A binder for this site has to cover a mixed surface, where aromatic and aliphatic side chains lie among acidic and basic ones. It must bury the greasy patches without stranding the charges beside them. The target is a DNA-binding protein from Eubacteriales, possibly just one domain of it, and the binder is a 71-residue minibinder.

Target sequence: MVNLKPKTKNWLDIAQDDFEVAGYLFEKKKYLYCIFFCQQTIEKAIKAVYFEKYNKTPPRKHDLMALAGAVGILPELDEATKDFFDLLSQYYLESRYAEDRDAMVISCTGPLTKNLLNKAGELLTWLENKLK

Starting binder: MTDEELEELAKEVAGMSDEEADEEMGPVIYYLVEEEDYKSIYKLFRKIKENERLLEIFFEIYFQALAEAEQ

Predicted starting complex, target first:
């Protein structure tokens, strides 16, 4: 029986909310924003696992590979997932500046974004299962 | 923040110019990011998401707040 700590559940609820936001933004064709929230989804889901495992406030980091290292899940990730984490982290870093965002919006296509959204959903489920 | 406070903010900014809405939402979003109160950020998003103008203002502030919080 899983009886998550309150702060773990809070992080997980936020991750699930972020994923809902990502789906909404995809339907609105706001692809860069959708991808941004895909990164947020995975970040918060990892932080949920971190808090449950260590009973400590997660690092205030946004680099998904760094967070995966901190929580100890790197050995479980295949190369495609590591590439995905790096890509989302790069989108997060570059989207924070208006100049970079304008260029990025042009490159974010529907097919690319749908692929990333689907992968984020799969990884959210995978991370949720680690809390069971 | 309470849902009532966020609803009041959303109603107020809907009637404002872009500059006024930015000035009103900015401090709130910065505070919520600093406190890591992402549930309140999500609630605000839900109240404005159908207003394209406000949504763009929200994201510009949110991106900037996240970047500055890393400092």
């Amino acid at each position: 029986m899983v009886n998550l700590k309150p702060k773990t559940k809070n992080w997980l609820d936020i991750a699930q909310d972020d994923f809902e936001v990502a789906g909404y933004l995809f339907e609105k064709k706001k692809y860069l924003y959708c991808i941004f929230f895909c990164q947020q989804t995975i970040e918060k889901a990892i932080k949920a696992v971190y808090f449950e495992k260590y009973n400590k406030t997660p690092p205030r980091k946004h680099d998904l590979m760094a967070l995966a290292g901190a929580v100890g899940i790197l050995p479980e990730l295949d190369e495609a997932t590591k590439d995905f984490f790096d890509l989302l982290s790069q989108y997060y870093l570059e989207s924070r500046y208006a100049e970079d965002r304008d260029a990025m919006v042009i490159s974010c296509t529907g097919p690319l974004t749908k692929n990333l959204l689907n992968k984020a959903g799969e990884l959210l489920t995978w991370l949720e299962n680690k809390l069971k | 923040m309470t849902d009532e406070e966020l609803e009041e903010l959303a109603k107020e900014v809907a009637g404002m110019s872009d500059e006024e809405a930015d000035e009103e939402m900015g401090p709130v979003i910065y505070y919520l990011v600093e406190e890591e109160d992402y549930k309140s950020i999500y609630k605000l998003f839900r109240k404005i998401k159908e207003n394209e103008r406000l949504l763009e203002i929200f994201f510009e502030i949110y991106f900037q707040a996240l970047a500055e919080a890393e400092q």

All structures and binding effects described here are computed, not measured. Each step edits the best design so far, called the template, and is compared with it.

## Step 1: F45Y/E60A

Binder F45, in helix 3, packs against target V21 and Y24, while binder E60, in helix 4, forms a salt bridge with target R101. What follows from adding a hydroxyl to the first and trimming the second to alanine?

Result: The pair is predicted to be deleterious, and the template stays. Y45 hydrogen-bonds to target E20 and keeps V21 but leaves Y24, while A60 has no steady partner. The pose shifts, and binder K39 loses its salt bridge to target D13. Either edit could be responsible.

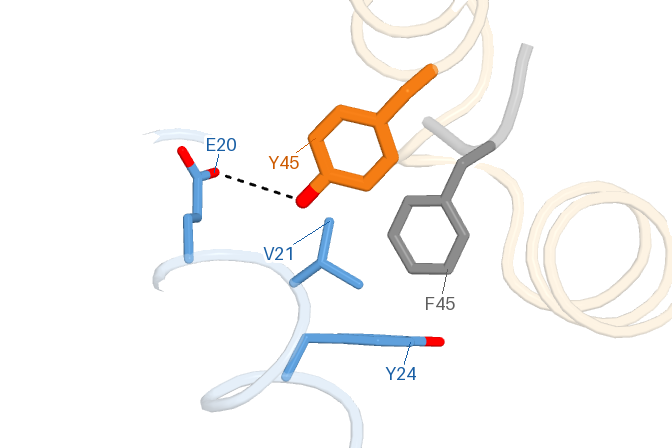
F45Y is shown with target E20, V21 and Y24, with the old side chain in gray, the new one in orange and target residues in blue. These views use one predicted model apiece and draw its polar contacts as dashes; some don't hold up in repeat predictions, and the text doesn't count them.

## Step 2: F45W/Y62F

Binder F45 rests on target V21 and Y24, and binder Y62, in helix 4, on target F37. How does the design fare with a larger ring at 45 and no hydroxyl at 62?

Result: This variant is a poorer predicted binder and is set aside. W45 keeps both partners and adds target E20, and F62 still meets target F37. Elsewhere, binder Y42 and E56 lose hydrogen bonds to target E20 and Y33. The bulkier indole may disturb its neighbors, but the edits cannot be separated.

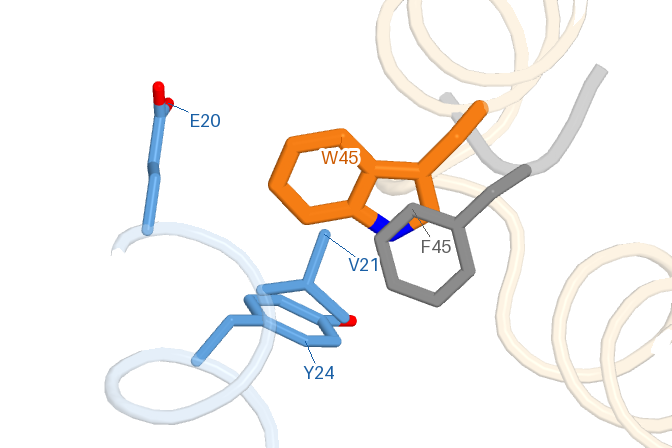
F45W is shown with target E20, V21 and Y24.

## Step 3: F45M

What happens if binder F45 alone changes, so that a flexible methionine replaces the ring lying against target V21 and Y24?

Result: The edit is expected to reduce affinity, so F45 remains. M45 touches target V21 but no longer Y24. Taken with the earlier variants, this suggests that the patch suits the size and flat, nonpolar face of a phenyl ring.

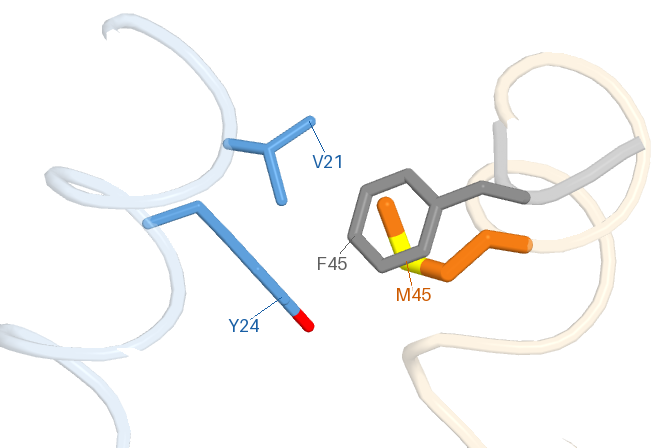
F45M is shown with target V21 and Y24.

## Step 4: R46N

Binder R46, in helix 3, forms a salt bridge with target E20. What is the effect of a shorter, uncharged asparagine?

Result: R46N is computed to be favorable and enters the template. N46 makes no steady target contact, while binder E34 gains a backbone hydrogen bond to target R60. The local contacts do not explain the gain, though an exposed salt bridge can be worth little once desolvation and the ordering of a long side chain are paid for.

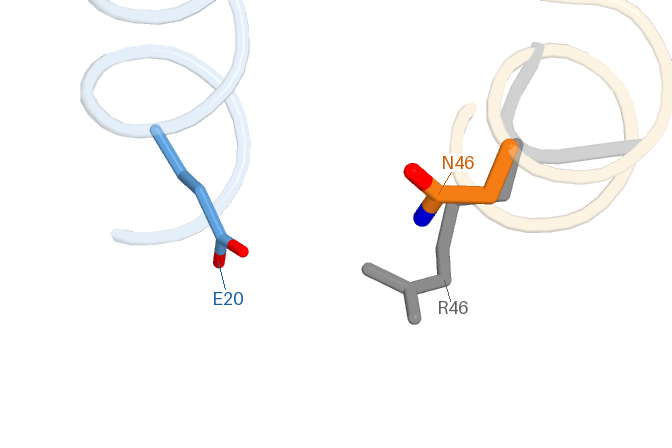
R46N is shown with target E20.

## Step 5: Y38D

Binder Y38, in helix 3, packs against target I14 and K44. How does an aspartate fare between a hydrocarbon side chain and a positive charge?

Result: The variant scores far below the template and is dropped. D38 forms a salt bridge with target K44 and still touches I14, but binder K39 loses its bridge to target D13, and binder E34 its bond to target R60. Holding a carboxylate against nonpolar I14 probably costs more than the new ion pair returns.

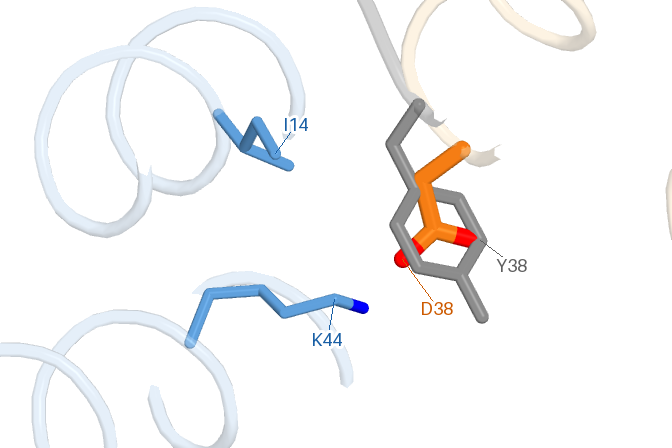
Y38D is shown with target I14 and K44.

## Step 6: K49R

Binder K49, in a loop, packs against target Y24 and makes a backbone hydrogen bond to it. Does it matter which basic residue sits here?

Result: The swap is predicted to be neutral, and the template keeps K49. R49 makes the same contacts, plausibly because the backbone is unchanged and either long side chain can lie against the ring.

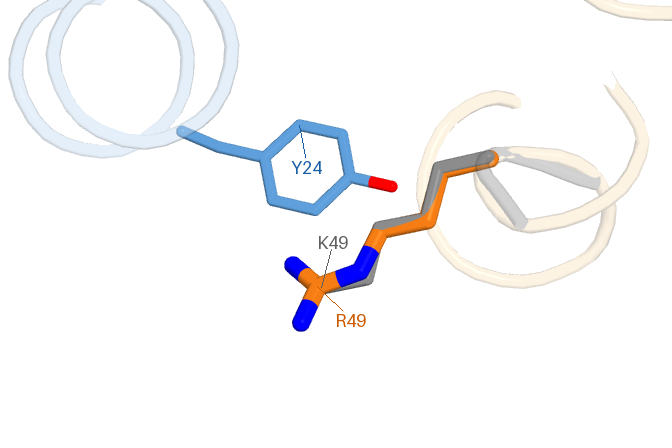
K49R is shown with target Y24.

## Step 7: E50I/Y62Q

Binder E50, in a loop, only grazes target Y24, whereas binder Y62 packs against target F37. What comes of making the first nonpolar and the second a polar amide?

Result: The combination is computed to be strongly unfavorable and is not kept. The binder can no longer be placed with confidence, so its new contacts are unknown. Losing the aromatic packing on target F37 is a plausible cause, but E50I may contribute.

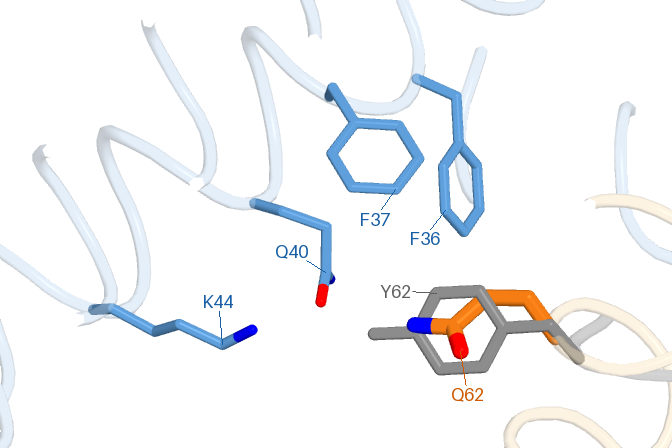
Y62Q is shown with target F36, F37, Q40 and K44.

## Step 8: Y38F/Y42V

Binder Y38 lies against target I14 and K44. One helical turn along, binder Y42 packs on target D17 and V21 and hydrogen-bonds to E20. What if the first loses its hydroxyl and the second shrinks to valine?

Result: Together the edits are expected to enhance affinity, and both join the template. F38 keeps its partners and adds target W11. V42 retains target D17 and V21 without the bond to E20. Smaller, less polar side chains may let helix 3 settle more comfortably, though neither edit can be credited alone.

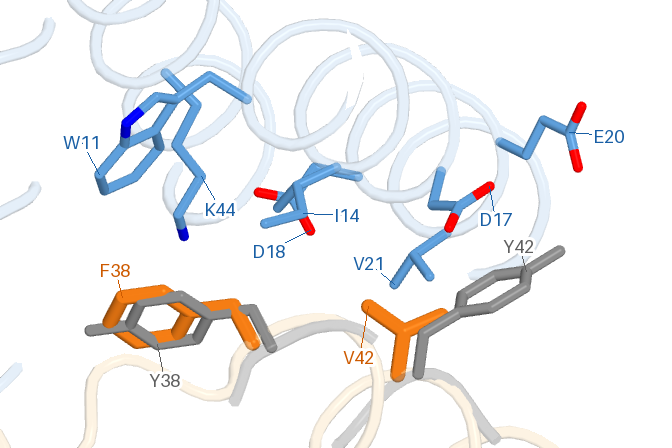
Y38F/Y42V is shown with target W11, I14, D17, D18, E20, V21 and K44.

## Step 9: E36Y

Binder E36, in the loop before helix 3, packs against target R60 and forms a salt bridge with it. How does tyrosine compare?

Result: E36Y is a poorer predicted binder, so the glutamate stays. Y36 packs on target W11 and R60 and hydrogen-bonds to R60, while binder F38 loses touch with W11. A neutral hydrogen bond seems an inadequate substitute for the charge pairing.

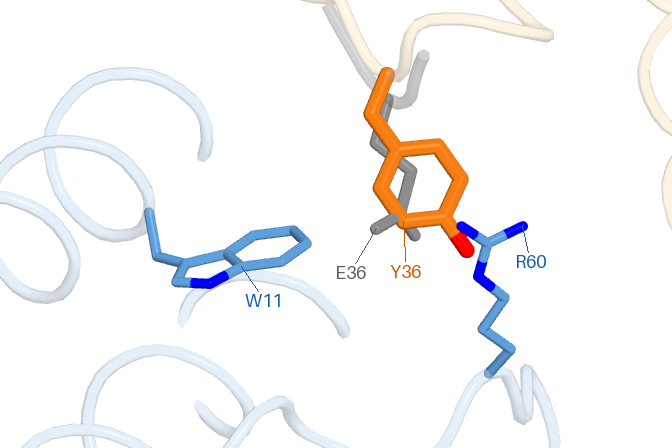
E36Y is shown with target W11 and R60.

## Step 10: F63I

Binder F63, in helix 4, contacts target Y33, F36, S95, R96 and R101. What does a smaller, branched isoleucine do here?

Result: The edit is predicted to be beneficial and is carried forward. I63 keeps target F36, S95 and R96 but gives up Y33 and R101. Binder F59 now reaches target F36, binder Y62 hydrogen-bonds to target K44, and binder E34 forms a salt bridge with target R60. Removing the ring may let helix 4 sit better as a whole.

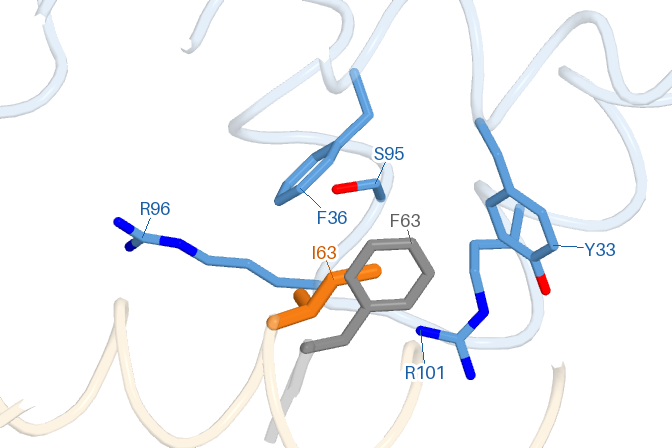
F63I is shown with target Y33, F36, S95, R96 and R101.

## Step 11: K39L/E70D

Binder K39, in helix 3, hydrogen-bonds to target N10, pairs with D13 and packs on I14. Binder E70, in the C-terminal loop, packs on target H62 and pairs with R96. What is the effect of leucine at 39 with a shorter acid at 70?

Result: The design scores below the template, which is retained. L39 touches target D13 and I14 but makes no polar bonds. D70 keeps its partners and adds a hydrogen bond to target H62, while binder L66 loses its backbone bond to that histidine. Leaving D13 without its lysine may be costly, but the shorter acid could also pull helix 4 out of place.

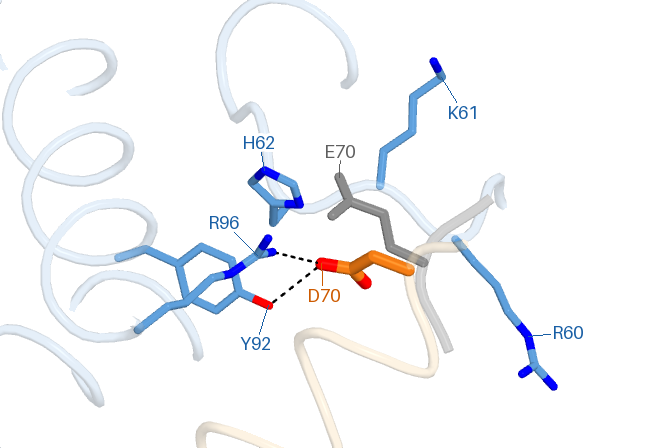
E70D is shown with target R60, K61, H62, Y92 and R96.

## Step 12: E34D/F38L

Binder E34, in helix 2, holds target R60 through a salt bridge and a backbone hydrogen bond. Binder F38 packs on target W11, I14 and K44. What happens when both become smaller?

Result: These edits are expected to reduce affinity and are left behind. D34 keeps the backbone bond but loses the salt bridge, and L38 touches target W11 and I14 but not K44. Binder Y62 also loses its bond to target K44. Aspartate may be too short to pair with R60, though its share of the effect is unresolved.

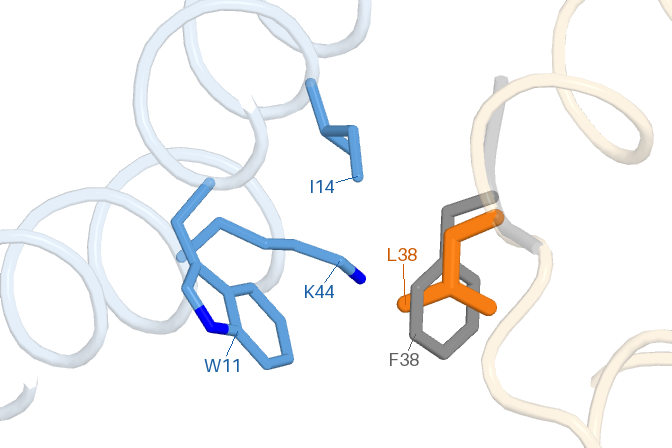
F38L is shown with target W11, I14 and K44.

## Step 13: E70N

Binder E70 lies against target H62 and pairs with R96. How does a shorter, neutral amide perform in its place?

Result: E70N is computed to be unfavorable, and E70 stays. N70 packs on target R60 and H62 and hydrogen-bonds to H62, but the bridge to R96 disappears. Binder Q71 also lets go of target R60. Since D70 keeps the charge yet also appears in a poorer design, length may matter along with charge.

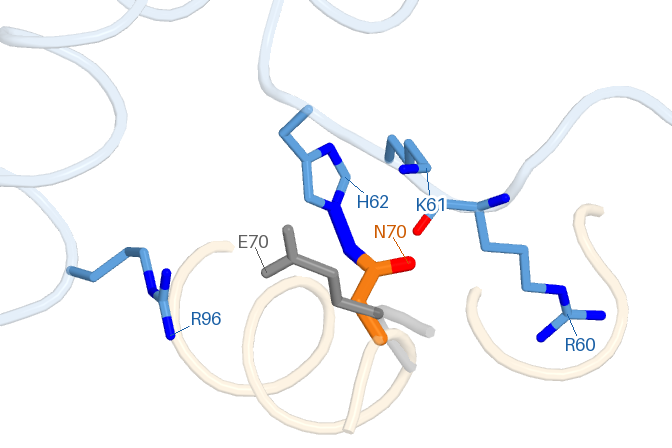
E70N is shown with target R60, K61, H62 and R96.

## Step 14: E36H

In the current template, binder E36 packs on target W11 and R60 and forms a salt bridge with R60. What does histidine do there?

Result: The edit is predicted to be deleterious and is not adopted. H36 keeps the packing, but a hydrogen bond replaces the salt bridge. Binder E34 also loses its bridge to target R60, and binder Q71 its backbone pairing with that residue. As with tyrosine, the likely problem is the loss of negative charge beside the arginine.

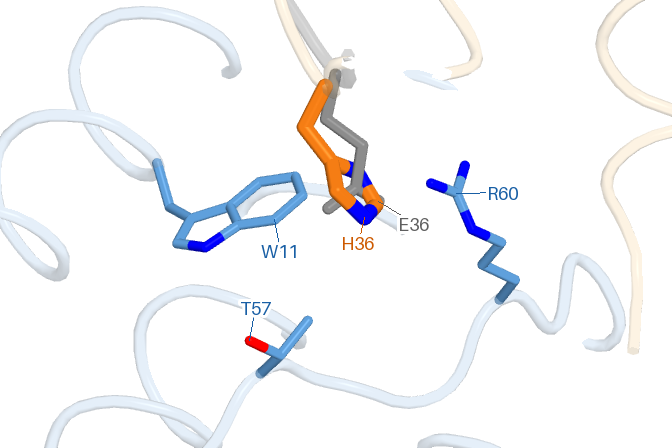
E36H is shown with target W11, T57 and R60.

## Step 15: F38G

Binder F38 covers target W11, I14 and K44. What follows from removing its side chain altogether?

Result: The predicted effect is neutral, and the template keeps F38. G38 only brushes target I14, and binder Y62 loses its bond to target K44. Meanwhile binder K39, V42 and E50 gain contacts with target D13, V21 and Y24, respectively, which may compensate. The ring appears dispensable, so the setback with aspartate more likely reflects the added charge than lost packing.

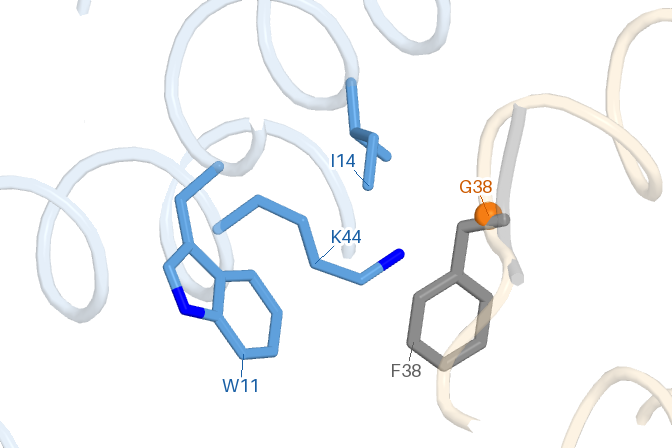
F38G is shown with target W11, I14 and K44.

## Step 16: E52D/I63M

In helix 4, binder E52 forms a salt bridge with target K30, and binder I63 packs on target F36, S95 and R96. How do a shorter acid and an unbranched nonpolar chain compare?

Result: The variant scores about level with the template, which stands. D52 pairs with target K28 as well as K30, and M63 keeps target F36 and S95 while trading R96 for Y33. Both edits preserve the chemical character of their positions, which probably explains the tolerance, although opposing effects could cancel.

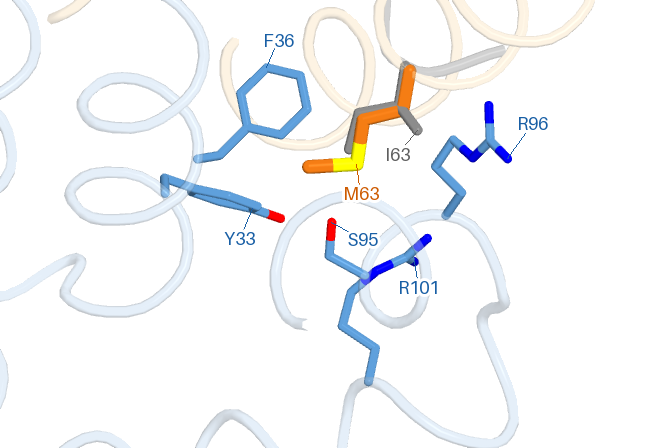
I63M is shown with target Y33, F36, S95, R96 and R101.

## The final design

The best design carries Y38F/Y42V/R46N/F63I. It is a far better predicted binder than the start, and its interface is modelled with confidence.

Final binder: MTDEELEELAKEVAGMSDEEADEEMGPVIYYLVEEEDFKSIVKLFNKIKENERLLEIFFEIYIQALAEAEQ

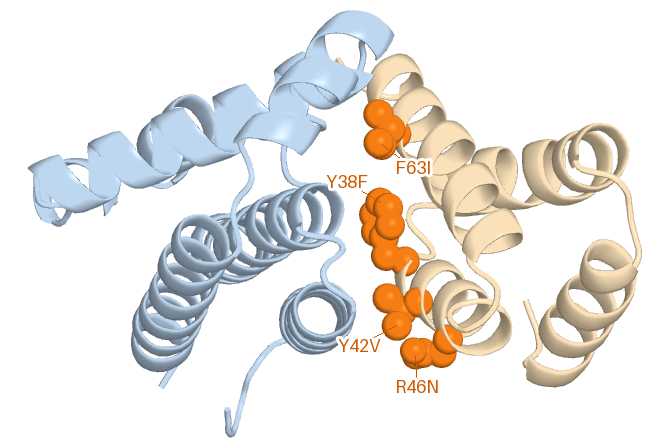
The whole final complex is shown with the target in pale blue, the binder in pale orange and the side chains that differ from the start as orange spheres.

## What this target wants

The predictions favor a nonpolar center built from binder helices 3 and 4. Phenylalanine at binder position 45 covers target V21, Y24 and L25. Binder F59 and Y62 pack on target F36 and F37, with the tyrosine also hydrogen-bonding to target Q40 and K44, although neither position is edited in isolation. At binder position 63, a medium-sized aliphatic side chain is favored over phenylalanine.

Around this center, the predictions favor glutamates at binder positions 36 and 70, facing target R60 and R96. Evidence from paired edits also supports keeping binder E34 against target R60 and binder K39 against target D13. Other positions are more forgiving: binder 38 accepts phenylalanine or glycine, 42 can be as small as valine, 49 takes lysine or arginine, and 52 appears to take either acid. Binder 46 does better as asparagine, without its bridge to target E20.

The computed outcomes argue against placing a carboxylate beside target I14, neutralizing the acids that face target R60 and R96, or replacing the phenyl ring at binder position 45. They also suggest caution about removing the ring at binder position 62. An added contact is not by itself a sign of better predicted binding.